A tyrosine, set among helices bearing small glycines and alanines as well as charged side chains, marked the site on the target, a lysozyme inhibitor LprI-like N-terminal domain-containing protein from an unclassified Rhizobium. Variants of a 64-residue minibinder were ranked against this site, each compared with the best so far, termed the working design. Binding was never measured, and all structures and effects were computational predictions.

Target sequence: MKTETRSSTVLAVLLALTVSTTYPAFSKDADQGEKDWQTCMDKSDGSNAAWGGCGQIWLKREDDKLNEVWKTVYGQATGQTKTDLLAEQRLWNTYKEGSCQAYANGEWGAERTVLDYVSCRAELIDRRITDLKSYGDLFKGN

Starting binder sequence: NKKEIKEYIYSLREEAKKSDLSKHDKDSIYEALKKLEEALDAAEDDDDLRRIKENLDIVKAMIQ

Predicted starting complex, target first:
């Protein structure tokens, strides 16, 4: 005679606590220029020609935005601050001209020019835009 | 300095023409070079010229 012993199966509530570690600071909102570049890159066939074309569009947009921000912020500056800001911008332009060249010197292949040089230069310009806007906030009496 | 940049544009057009790139990719490069020549004709200062040269360096990499 077989006696069945029924083990009390404790209800193992597998609460899969999916701790959604949404990290908004790491998932930074890309600006519209970077989003448009990513869309261009995603549609590309991955050739250096296609990537270079995407890069040229992005760099032009960043450069145009920088010029617009500069004209506004410099136009708001007065006195010694205006003199110092102009001197700073001239030094920054010299730095920008030399920047990112380690990617584009021919030692790392054309992919580095159309990818890393492009993104390095675009991000450099975007950081300068941010810094100029901070000066502009000061000049408005922030 | 405009003369040197115009010679660079012309040399890149010839390099693209001789390349084994697809017709689609060659046409994209020719269009980019046409726009850069137009920008060169409109250039007013050294910043304009530096931007044009930067874009020509990218075009050179697009051919490789």
């Amino acid at each position: 005679m077989k006696t069945e012993t029924r083990s009390s199966t404790v209800l193992a509530v597998l609460l899969a606590l999916t701790v959604s570690t949404t990290y908004p600071a790491f998932s930074k909102d890309a600006d519209q220029g970077e989003k448009d570049w990513q869309t261009c890159m995603d549609k590309s066939d991955g050739s250096n020609a296609a990537w270079g074309g995407c890069g040229q569009i992005w760099l032009k947009r960043e450069d145009d935005k920088l010029n617009e921000v500069w004209k506004t912020v410099y136009g708001q500056a007065t006195g010694q601050t205006k003199t110092d800001l102009l001197a700073e911008q001239r030094l920054w332009n010299t730095y920008k001209e030399g920047s990112c060249q380690a990617y584009a010197n021919g030692e790392w292949g054309a992919e580095r020019t159309v990818l890393d040089y492009v993104s390095c230069r675009a991000e450099l310009i975007d950081r300068r835009i941010t810094d100029l806007k901070s000066y502009g906030d000061l000049f408005k009496g922030n | 300095n405009k003369k040197e940049i115009k010679e660079y544009i012309y040399s890149l057009r010839e390099e693209a023409k001789k390349s084994d790139l697809s017709k689609h990719d060659k046409d994209s490069i020719y269009e980019a070079l046409k726009k850069l020549e137009e920008a060169l004709d409109a250039a007013e200062d050294d910043d304009d010229l530096r931007r044009i040269k930067e874009n020509l360096d990218i075009v050179k990499a697009m051919i490789q």

## Mutant 1: R51M, I58T, Q64M

Predicted affinity with R51M, I58T and Q64M declined steeply from that of the starting design. In the binder's third helix, Arg51 had rested against target Asp63, and Ile58 against target Gly52, Gln56 and Tyr117; terminal Gln64 had grazed target Asn48 and Ala110. The mutant could not be placed reliably, nor the loss assigned to one mutation.

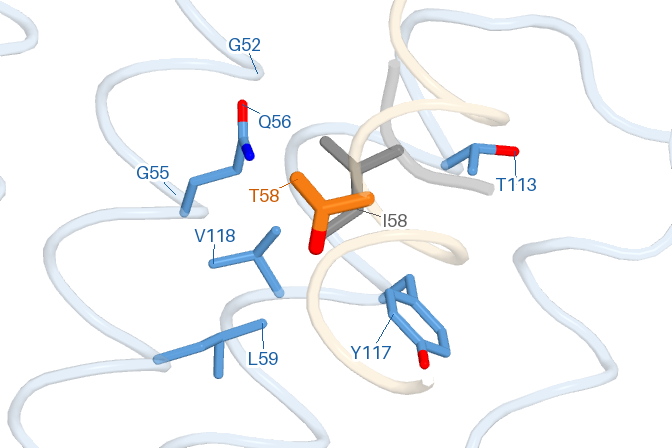
I58T near target Gly52, Gln56 and Tyr117, with the old side chain gray, the new one orange and target residues blue. The close-ups each come from a single predicted structure, whose polar contacts are dashed; the discussion ignores those that don't recur across predictions.

## Mutant 2: D25L, R51A, A61P

Once D25L, R51A and A61P were introduced, expected affinity was far lower. Second-helix Asp25 had contacted target Ala49, Arg51 target Asp63, and third-helix Ala61 target Ala110 and Thr113. No dependable complex emerged. Proline may have distorted the helix, although its effect was not isolated.

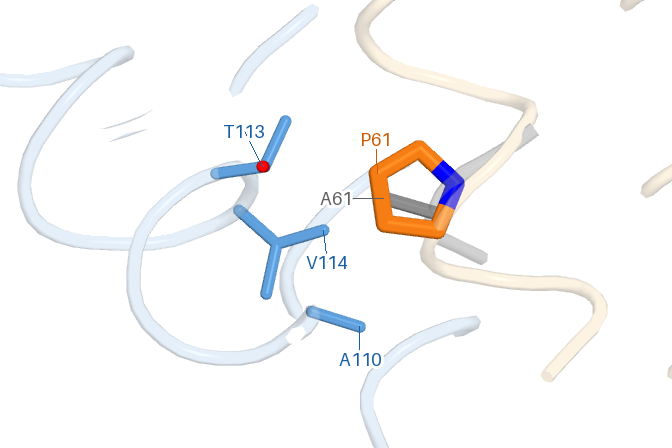
A61P overlaid on the working design's pose, beside target Ala110, Thr113 and Val114.

## Mutant 3: D57S

The model indicated that D57S left the interface about as strong. Third-helix Asp57 had only brushed target Thr113, and serine made similarly faint contact with target Thr113 and Tyr117. Neither side chain appeared to contribute much, and aspartate was retained.

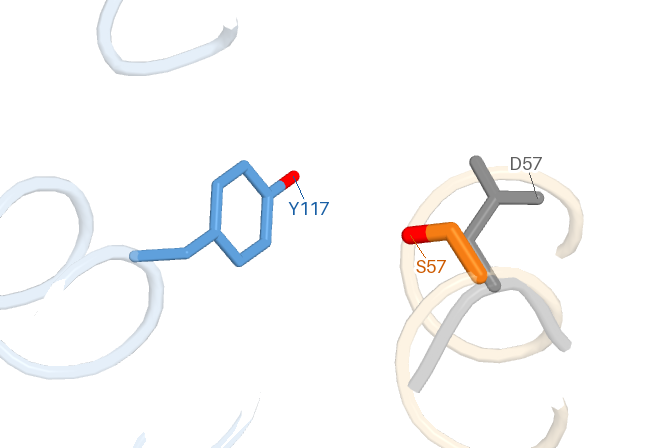
D57S beside target Tyr117.

## Mutant 4: A32E, L36A, A61T

A32E, L36A and A61T brought a large decline in computed affinity. Second-helix Ala32 and Leu36 had lightly touched target Gln56, while Ala61 had sat against target Ala110 and Thr113. Branched threonine might have crowded that contact, but the mutant's position was uncertain and the mutations were confounded.

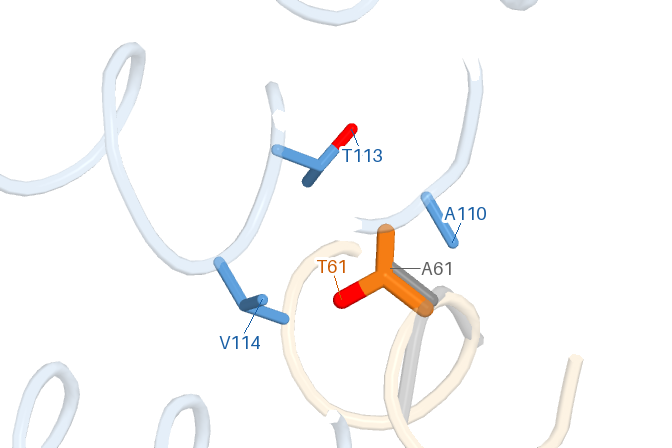
A61T superimposed on the working design's pose, with target Ala110, Thr113 and Val114.

## Mutant 5: A61Q

With A61Q alone in the sequence, predicted affinity was much lower. No credible binding arrangement remained, suggesting that the space the binder's methyl group had filled beside target Ala110 and Thr113 could not accept a long, polar side chain.

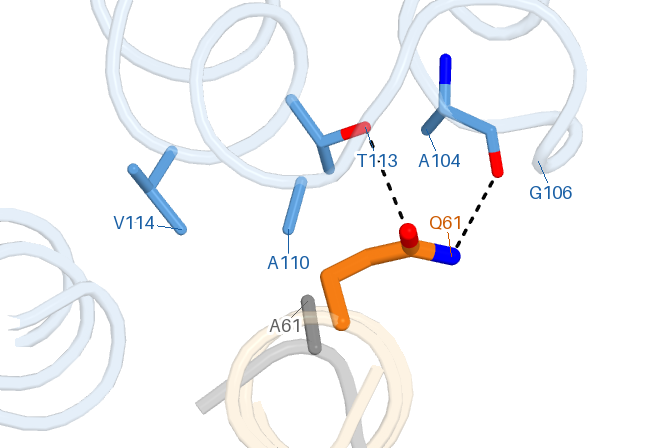
A61Q near target Ala110, Thr113 and Val114.

## Mutant 6: Q64Y

According to the model, Q64Y weakened the interface. The binder's terminal glutamine had scarcely reached target Asn48 and Ala110, yet the tyrosine mutant could not be positioned with confidence. Such marginal contacts did not explain the loss.

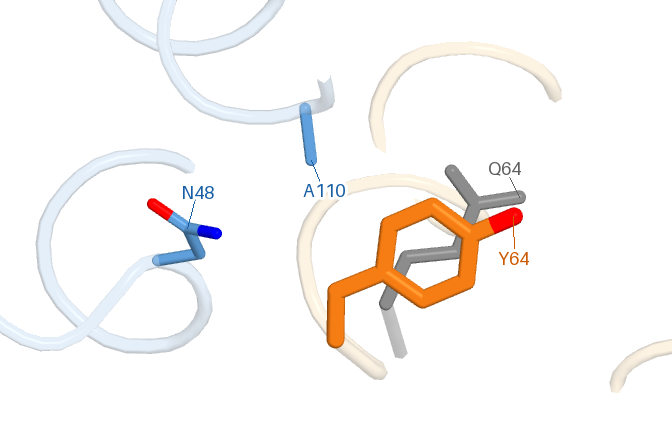
Q64Y beside target Asn48 and Ala110.

## Mutant 7: A43D, E54D, I58A

The affinity prediction for A43D, E54D and I58A fell far below the working design's. Binder Ala43 lay in a loop without steady target contact, whereas third-helix Glu54 had formed a salt bridge with target Arg121, and Ile58 had covered target Gly52. Shortening these two interface side chains plausibly withdrew them from the target, though no reliable complex was obtained.

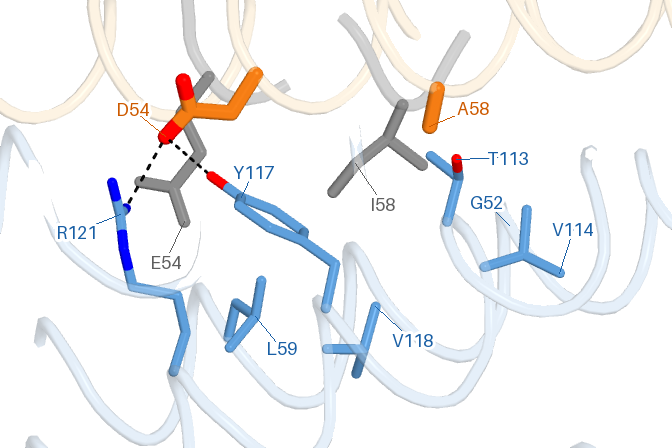
I58A and E54D with target Gly52, Tyr117 and Arg121.

## Mutant 8: N55S

After N55S was introduced, expected affinity was essentially unchanged. Third-helix Asn55 had engaged target Gln56 through both side-chain and backbone hydrogen bonding. Serine kept only the backbone interaction, implying that the other was dispensable. The mutation was not carried forward.

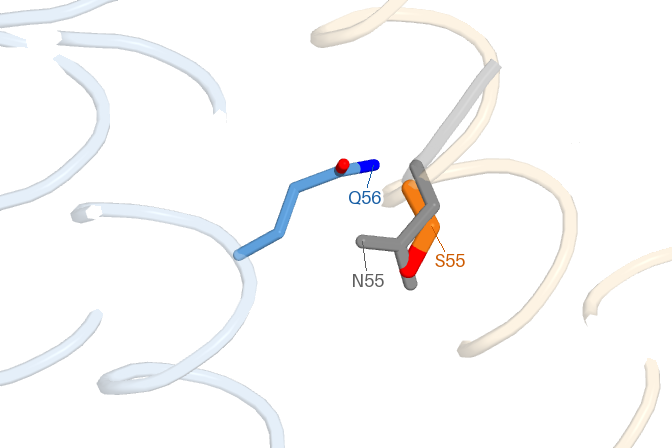
N55S beside target Gln56.

## Mutant 9: A61S

In the model, A61S greatly weakened the interface. Serine added only a hydroxyl to the methyl group that had met target Ala110 and Thr113, yet the binder lost its defined placement. Together with A61Q, this suggested a snug site intolerant of extra bulk or polarity.

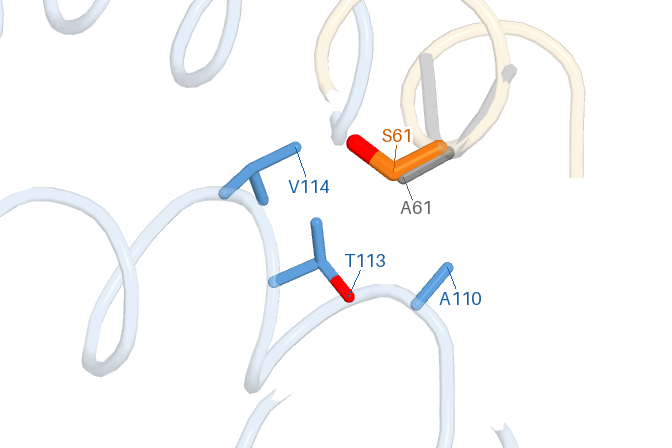
A61S laid onto the working design's pose, near target Ala110, Thr113 and Val114.

## Mutant 10: I58A

I58A alone produced a sharp decline in predicted affinity. Alanine lacked most of the hydrocarbon that had lain against target Gly52, Gln56 and Tyr117, and no convincing complex formed. Because glycine leaves a hollow on a helix surface, the binder probably needed bulk opposite it. This mutation could by itself have accounted for mutant 7.

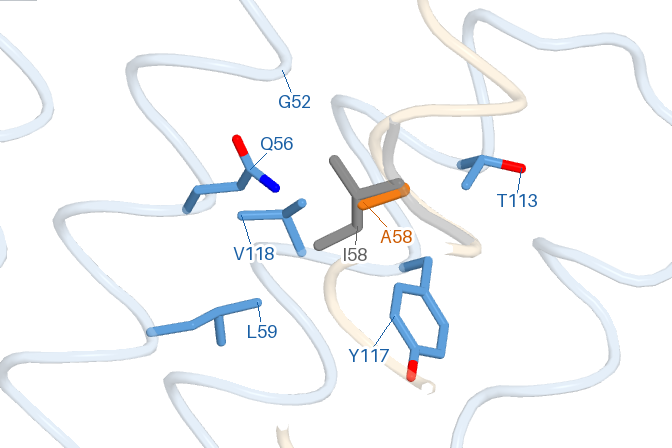
I58A overlaid on the working design's pose, with target Gly52, Gln56 and Tyr117.

## Mutant 11: V59H

Once V59H was present, computed affinity was far lower. Third-helix Val59 had merely skimmed target Gln56, and the mutant's placement was unresolved, so the contacts offered little explanation. A larger, more polar ring may have disturbed the binder's own packing.

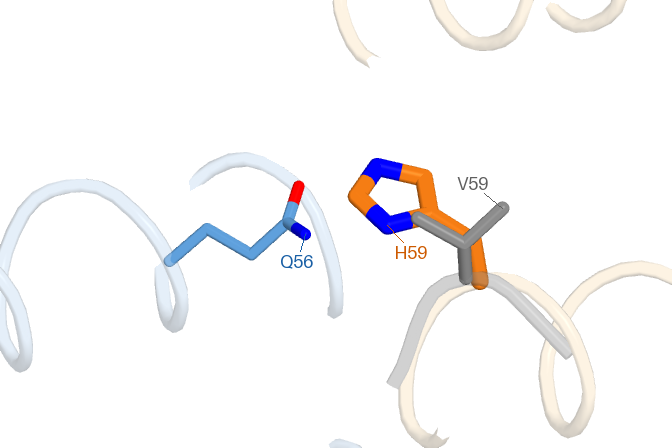
V59H superimposed on the working design's pose, beside target Gln56.

## Mutant 12: L36V, N55E, Q64M

The model reported a weaker interface for L36V, N55E and Q64M. Binder Leu36 and Gln64 had been peripheral, while Asn55 had hydrogen-bonded to target Gln56. Glutamate's charge may have suited that position less than neutral asparagine or serine did, but without a trustworthy complex or separate mutants the cause remained open. The starting sequence was still the working design.

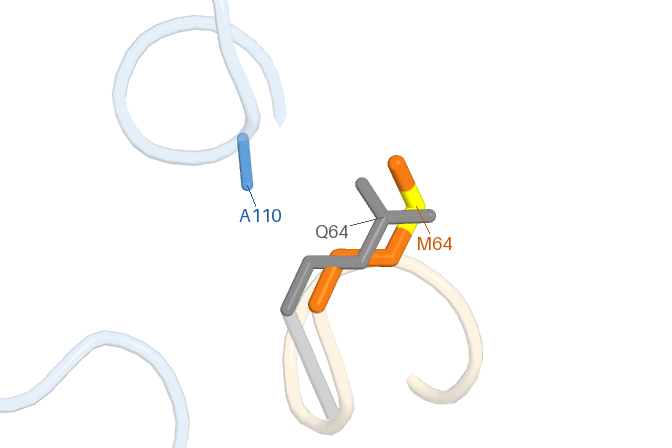
Q64M laid onto the working design's pose, near target Ala110.

## Mutant 13: S28I

Predicted affinity with S28I improved greatly over the working design. Second-helix Ser28 had made no persistent target contact, whereas isoleucine settled against target Ala49 and Ala50. Binder Ile29 also came to rest on target Ala49, and binder Asp25 gained a hydrogen bond to target Ser47. Covering the alanine methyl groups probably gave the second helix a hydrophobic anchor. S28I entered the working design.

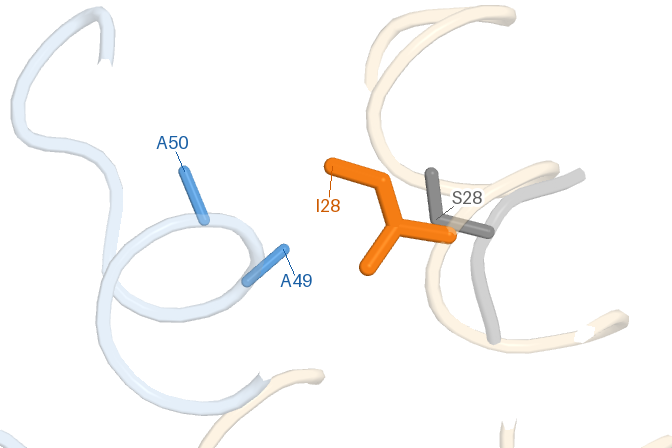
S28I beside target Ala49 and Ala50.

## Mutant 14: D57I

With D57I added, expected affinity was higher. Where aspartate had grazed target Thr113, isoleucine lay against target Tyr117. Binder Glu54 also gained packing with target Arg121, and binder Asp47 no longer sat near the like-charged target Glu97. Since serine had made little difference in the starting design, the benefit more likely came from covering the aromatic ring than from removing charge. D57I was kept.

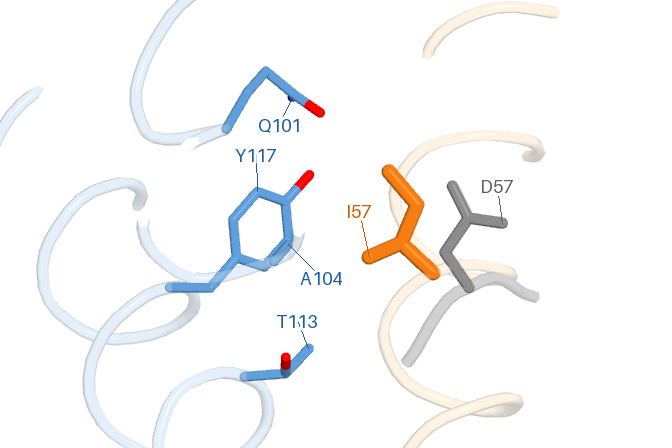
D57I with target Gln101, Ala104, Thr113 and Tyr117.

## Mutant 15: H24K, R51K, E54S

The model indicated that H24K, R51K and E54S strengthened the interface. Second-helix Lys24, like histidine, only brushed target Asp45. Lys51 leaned on target Asp63, which Arg51 by then hardly reached. Ser54 exchanged glutamate's salt bridges to target Lys96 and Arg121, and its packing against the latter, for a hydrogen bond to target Tyr117. That bond or the closer pairing of opposite charges at position 51 may have helped, but neither was isolated. All three mutations were carried forward.

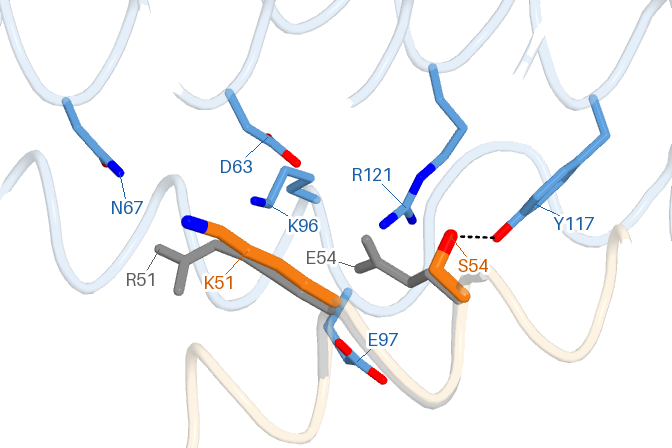
E54S and R51K with target Asp63, Lys96, Tyr117 and Arg121.

## Mutant 16: I58L

I58L brought a decline in computed affinity. Binder Ile58 had contacted target Gly52, Gln56, Tyr117 and, by this stage, Val118. Leucine added target Gly55 and Val114 but lost Tyr117, and binder Ser54 lost its hydrogen bond to that tyrosine. Branching therefore appeared to matter as well as bulk, and isoleucine was retained.

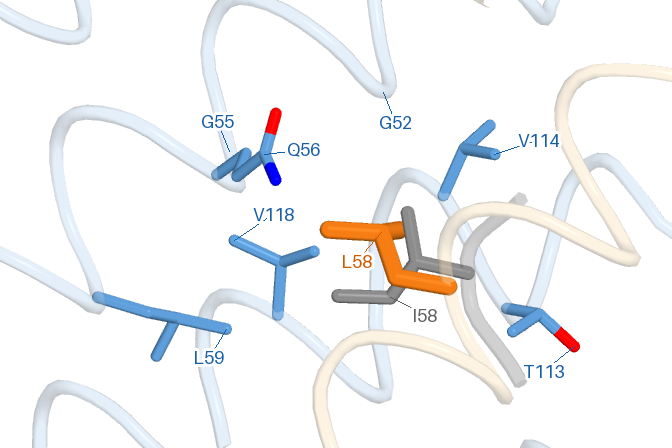
I58L among target Gly52, Gly55, Gln56, Val114 and Val118.

## What the predictions favored

The best design overall was mutant 15, which carried H24K, S28I, R51K, E54S and D57I. It ranked far above the start, and its interface was predicted with confidence.

Final binder sequence: NKKEIKEYIYSLREEAKKSDLSKKDKDIIYEALKKLEEALDAAEDDDDLRKIKSNLIIVKAMIQ

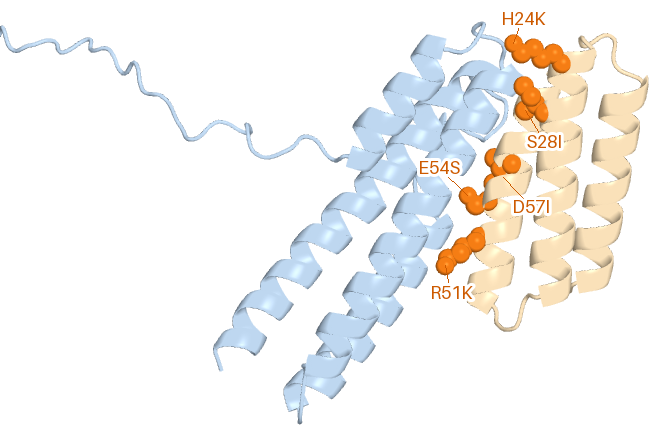
The final complex, with the target pale blue, the binder pale orange and side chains differing from the start as orange spheres.

The predictions favored a closely fitted, nonpolar face on the binder's third helix: isoleucine at 58 over target Gly52 and Tyr117, isoleucine at 57 against the same tyrosine, and alanine at 61 beside target Ala110 and Thr113. The largest gain came from hydrophobic Ile28 on the second helix, covering target Ala49 and Ala50. Binder Met62, against target Asn48, Ala49 and Gly52, and binder Arg50, salt-bridged to target Glu97, belonged to the interface but were never varied.

Some polar binder positions appeared more accommodating. Position 55 accepted asparagine or serine, and Lys24, Lys51 and Ser54 were favored as a group despite the lost salt bridges. The predictions argued against shortening or rebranching binder Ile58, adding bulk or polarity at Ala61, and placing histidine at 59 or tyrosine at 64.